The binder covered a patch of strands, loops and a short stretch of helix on a bacterial pyridoxamine 5'-phosphate oxidase N-terminal domain-containing protein. All structures and outcomes described here came from computed predictions, not from measurement.

The target sequence was: MKNICLGAEKIMIERFGKDTVIALATVEGGVPYVRSVNAYYENGAFYIITYALSNKMRQIENNPIVAISGEWFTAHGNGINLGYFKRAENKLIAEKLKNAFAEWIDNGHNDFDDENTIILCVKLTDGLLLSHGNRYEF

The starting minibinder, of 64 residues, was: NNYTGEDLKLIAELYVKMEEIFEAVGRAGEKAKKKIRENFKKVVEEGTAKDVLQFVTWLAIFLL

Each mutant was made from, and compared with, the best design so far, called the reference. Binder residues are spelled out (leucine 63), and target residues take three-letter names (Tyr51).

The first mutant changed leucine 63 to glutamate in the binder's third helix. The leucine lay against Tyr51 and shared a backbone hydrogen bond with Asn55. Against the reference, the change was predicted to leave a poorer binder. No reliable placement emerged, perhaps because a charge suited the tyrosine ring poorly.

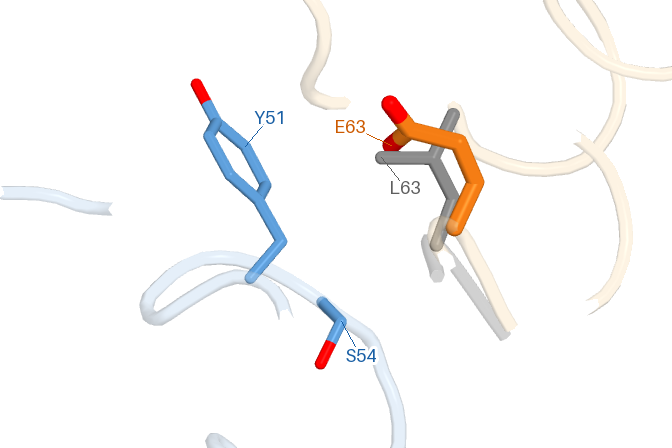
Leucine 63 to glutamate near Tyr51 and Ser54, with the old side chain gray, the new one orange and target residues blue. Throughout, dashed lines are the polar contacts of just the one model drawn; the discussion ignores those that don't recur across predictions.

Changing leucine 63 to valine shortened the same side chain beside Tyr51. The modelled hold on the target loosened. The binder's position was again uncertain, suggesting that hydrophobicity without leucine's reach or helical preference was insufficient.

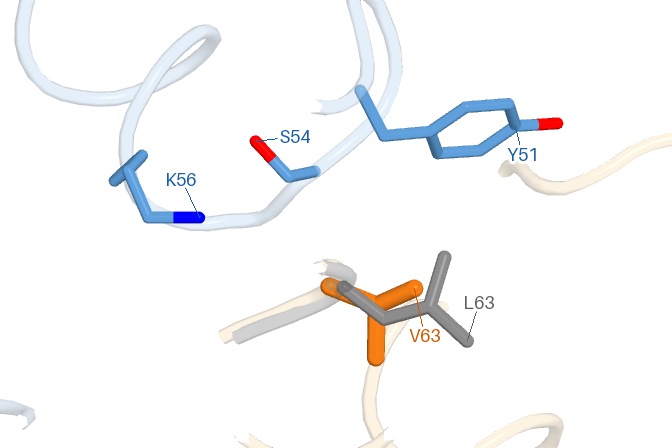
Leucine 63 to valine, with Tyr51, Ser54 and Lys56.

Tryptophan 58 to glutamine replaced a third-helix ring resting on Trp104 and His109. Predicted association was favored, and this mutant became the reference. Glutamine kept both contacts and hydrogen-bonded to Asn38, while glutamine 54 reached Trp104 and phenylalanine 55 reached Asn107. A slimmer polar residue probably let the helix settle better.

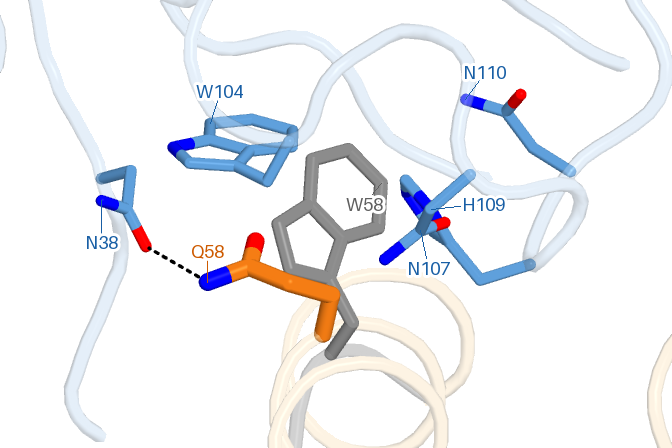
Tryptophan 58 to glutamine, with Asn38, Trp104 and His109.

In the second helix, alanine 32 to phenylalanine enlarged a residue that only grazed Tyr51 and Asp114. The computed verdict was beneficial, and the change was kept. The ring packed against Tyr51, apparently filling spare space, and isoleucine 36 gained contact with His109 and Asn110.

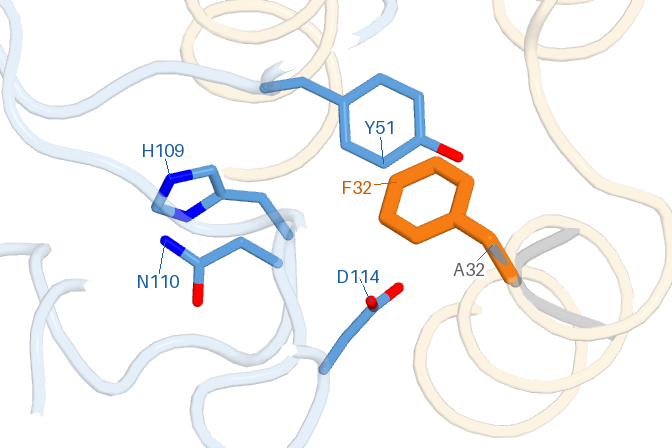
Alanine 32 to phenylalanine, with Tyr51 and Asp114.

Glutamine 58 to glycine removed the side chain that met Asn38, Trp104 and His109. The result was a looser predicted binder than the reference. Glycine merely brushed His109, and both lost packing and a more flexible helix may have contributed.

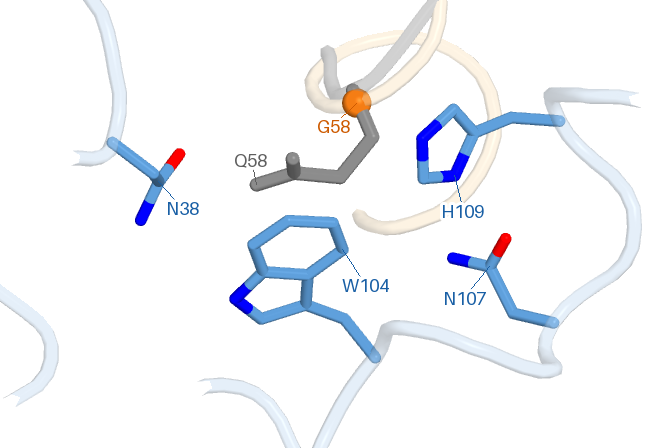
Glutamine 58 to glycine, with Asn38, Trp104 and His109.

Phenylalanine 32 to histidine exchanged the ring lying on Tyr51. The mutant ranked far worse than the reference in the prediction. Histidine still touched Tyr51, but the binder lost hydrogen bonds to Tyr51 and Ala52, and isoleucine 36 left His109. A smaller, more polar ring probably supported these neighbors less well.

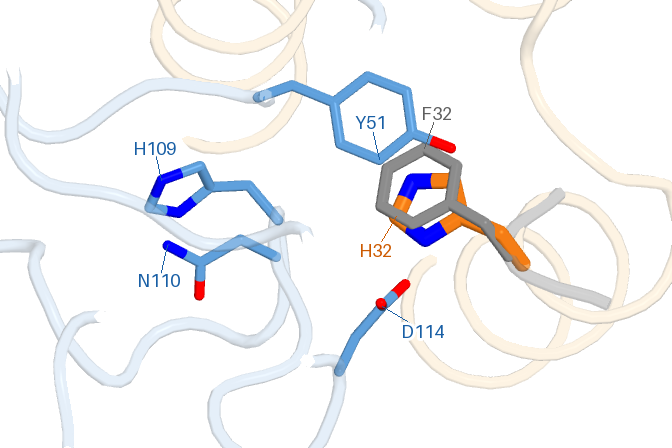
Phenylalanine 32 to histidine, with Tyr51 and His109.

Phenylalanine 32 to serine took the ring away from Tyr51 altogether. This was predicted to leave a poorer binder. Serine hydrogen-bonded to Asp114, and lysine 35 formed salt bridges with Asp111 and Asp113, but these polar gains apparently could not replace the aromatic packing.

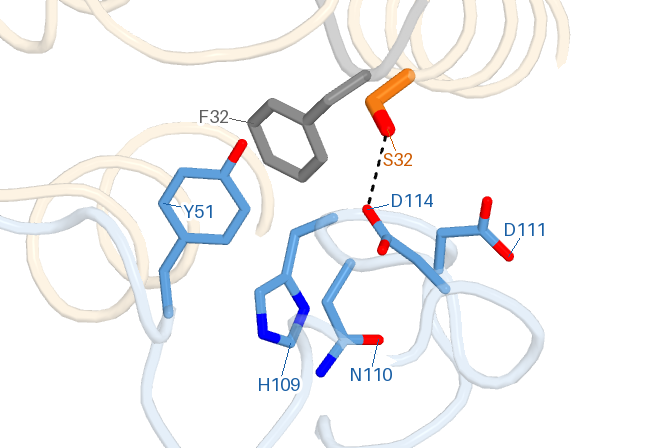
Phenylalanine 32 to serine, with Tyr51, Asp111 and Asp114.

Phenylalanine 55 to tyrosine added a hydroxyl to a third-helix ring covering Asn107, Gly108 and His109. The binder's predicted grip weakened. Tyrosine kept those contacts and hydrogen-bonded to the Gly108 backbone, but the binder's tail lost backbone bonds to Asn55 and Lys56. Accommodating the hydroxyl may have shifted the helix.

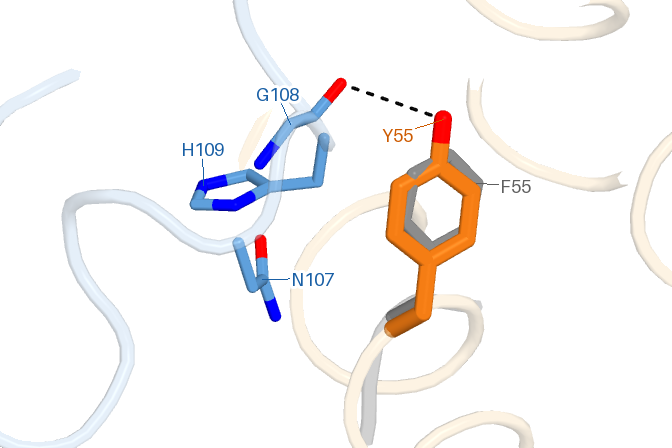
Phenylalanine 55 to tyrosine, with Asn107, Gly108 and His109.

Glutamine 58 to aspartate put a shorter, charged group where the amide met Asn38, Trp104 and His109. Computed association was disfavored relative to the reference. Aspartate still touched both rings but bonded to Asn107 instead of Asn38, suggesting that the site preferred glutamine's length and neutrality.

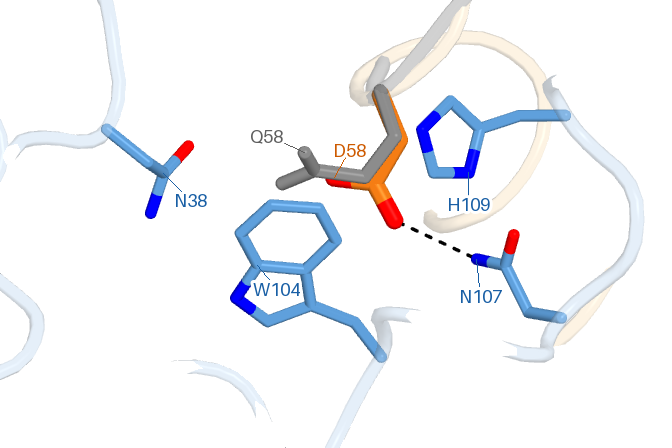
Glutamine 58 to aspartate, with Asn38, Trp104, Asn107 and His109.

Phenylalanine 62 to histidine altered a third-helix residue nestled among Ile49, Thr50, Tyr51, His109, Asn110 and Thr117. The prediction judged it inconsequential, and the reference stood. Histidine lost Ile49 and Thr117 but kept the other contacts, including hydrogen bonds from its backbone to Thr50, Tyr51 and Lys56, which seemingly sufficed.

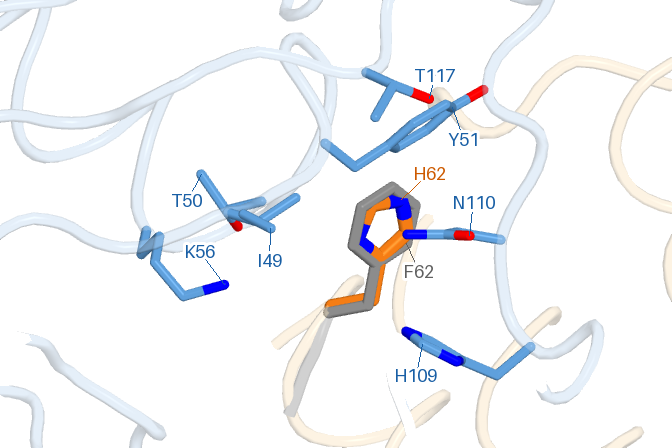
Phenylalanine 62 to histidine, with Ile49, Thr50, Tyr51 and Thr117.

Isoleucine 36 to glutamine made a second-helix contact with His109 and Asn110 polar. The mutant was expected to bind far more loosely than the reference. Glutamine retained only His109, and asparagine 39 parted from Gly108, so this target loop probably needed compact hydrophobic support.

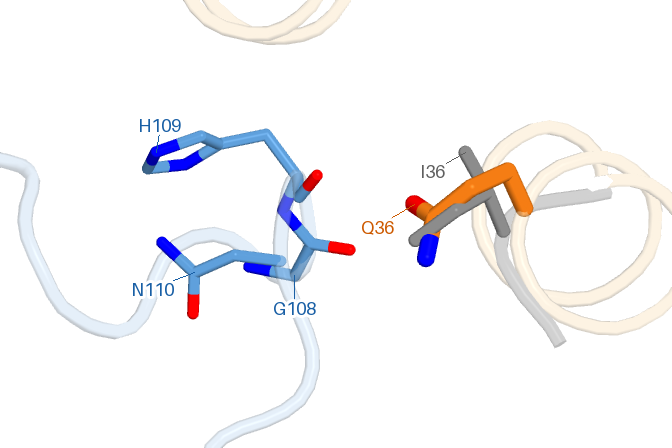
Isoleucine 36 to glutamine, with Gly108, His109 and Asn110.

Glycine 29 to asparagine added a side chain to a loop residue whose backbone hydrogen-bonded to Tyr51. The mutant was computed to be about equivalent to the reference and was not kept. The bond persisted, and the amide apparently found no partner.

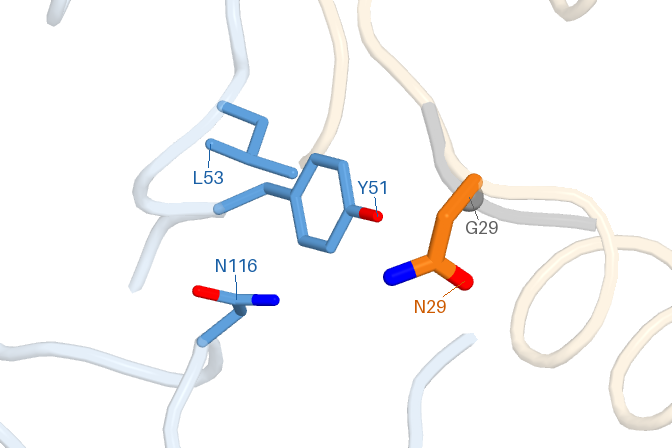
Glycine 29 to asparagine, with Tyr51, Leu53 and Asn116.

Phenylalanine 55 to proline replaced the ring over Asn107, Gly108 and His109. The prediction was a far poorer binder. The complex could not be modelled with confidence; proline, lacking a backbone amide hydrogen, probably disrupted the helix besides removing the aromatic contact.

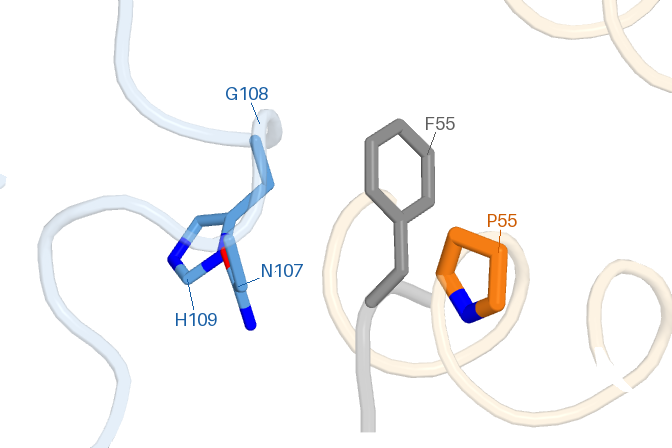
Phenylalanine 55 to proline, with Asn107, Gly108 and His109.

Leucine 64 to aspartate changed the binder's terminal residue, whose backbone bonded to Arg35 and Lys56. The modelled hold was essentially unchanged, and leucine stayed. Aspartate formed a salt bridge with Arg35, possibly offset by the loss of hydrogen bonds elsewhere to Tyr51, Ala52 and Asn55.

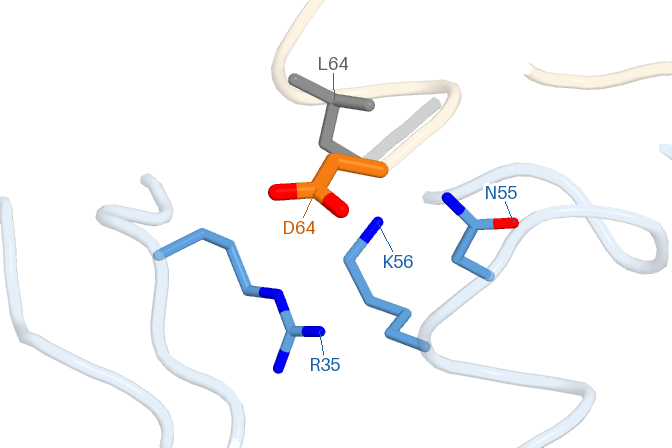
Leucine 64 to aspartate, with Arg35, Asn55 and Lys56.

Leucine 59 to lysine placed a charge at a third-helix position that skimmed His109. Predicted association was strongly disfavored. Lysine lay along His109 and bonded to its backbone, but isoleucine 36 lost His109 and Asn110, and asparagine 39 lost Gly108. The lysine may have pushed the second helix off this loop.

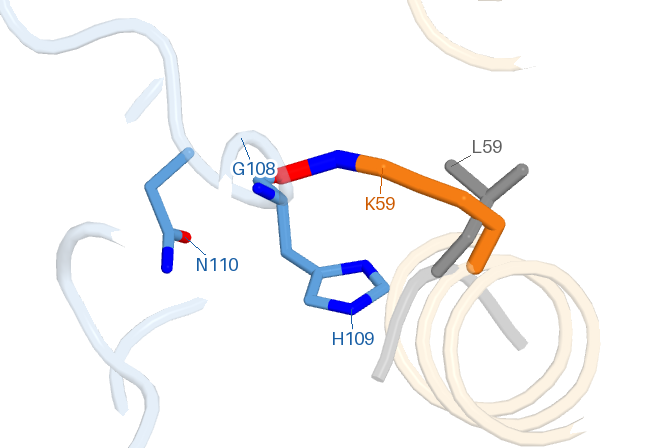
Leucine 59 to lysine, with Gly108, His109 and Asn110.

Glycine 29 to glutamate gave an acidic side chain to the loop residue bonded to Tyr51. The change was computed to be beneficial and joined the reference. Glutamate kept that bond and packed against Leu53, despite the like charge of nearby Asp114. Its length probably supplied a contact that asparagine had missed.

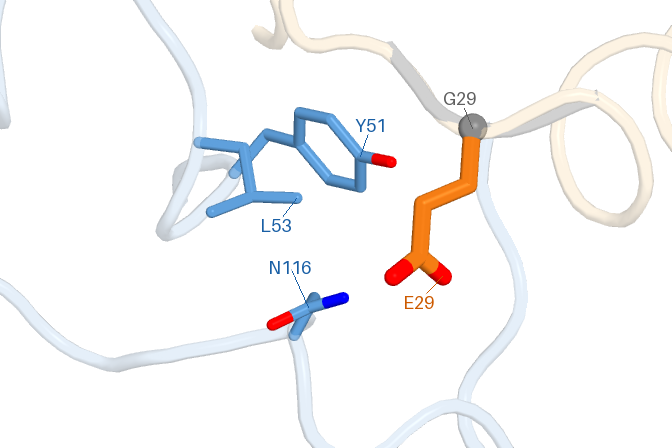
Glycine 29 to glutamate, with Tyr51, Leu53 and Asn116.

Isoleucine 61 to methionine changed a third-helix residue that touched Val37 and bonded through its backbone to Lys56. The result was a tighter predicted binder, which became the reference. Methionine spread across Val21, Ser36 and Val37. This broader packing apparently outweighed losing both the Lys56 bond and the bond from glutamine 58 to Asn38.

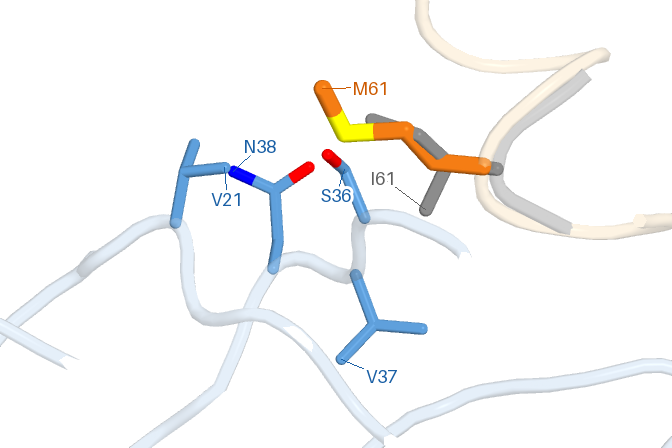
Isoleucine 61 to methionine, with Val21, Ser36 and Val37.

Leucine 64 to tryptophan enlarged the terminal residue, now held by a backbone bond to Arg35. The prediction ranked the mutant worse than the reference. Tryptophan packed against Arg35, and the binder regained hydrogen bonds to Lys56 and Asn38, so the contacts did not explain the result.

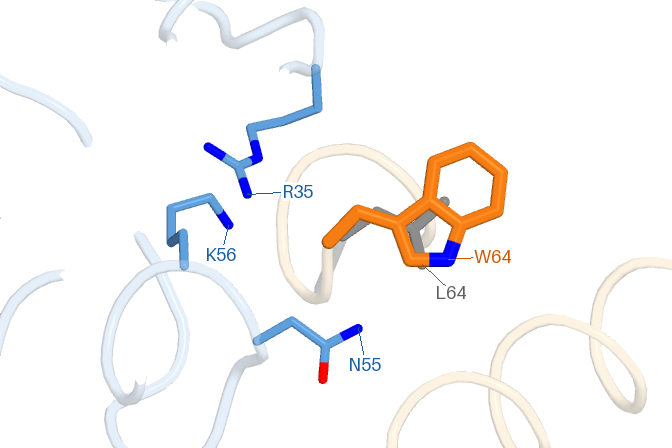
Leucine 64 to tryptophan, with Arg35, Asn55 and Lys56.

The best design combined tryptophan 58 to glutamine, alanine 32 to phenylalanine, glycine 29 to glutamate and isoleucine 61 to methionine. It ranked far above the start, with a confidently predicted interface.

Its sequence was: NNYTGEDLKLIAELYVKMEEIFEAVGRAEEKFKKKIRENFKKVVEEGTAKDVLQFVTQLAMFLL

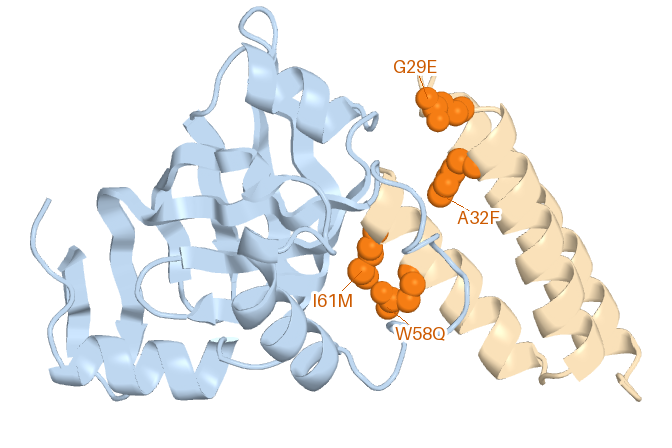
The final complex, with the target pale blue, the binder pale orange and side chains differing from the start as orange spheres.

Overall, the predictions favored hydrophobic packing around Tyr51, supplied by phenylalanine 32, leucine 63 and a ring at binder position 62, where histidine also served. Along the loop from Asn107 to Asn110, they favored nonpolar isoleucine 36, phenylalanine 55 and leucine 59, with neutral, medium-sized glutamine 58 against Trp104 and His109. Long, flexible side chains extended the interface: methionine 61 over the target's strands, and glutamate 29 to Leu53 and, in the final model, a hydrogen bond with Asn116.

The predictions disfavored polar replacements at binder positions 32, 36 and 59, tyrosine or proline at 55, tryptophan, glycine or aspartate at 58, valine or glutamate at 63, and tryptophan at 64. A new hydrogen bond or salt bridge was no guarantee of better predicted binding, particularly when existing packing was lost.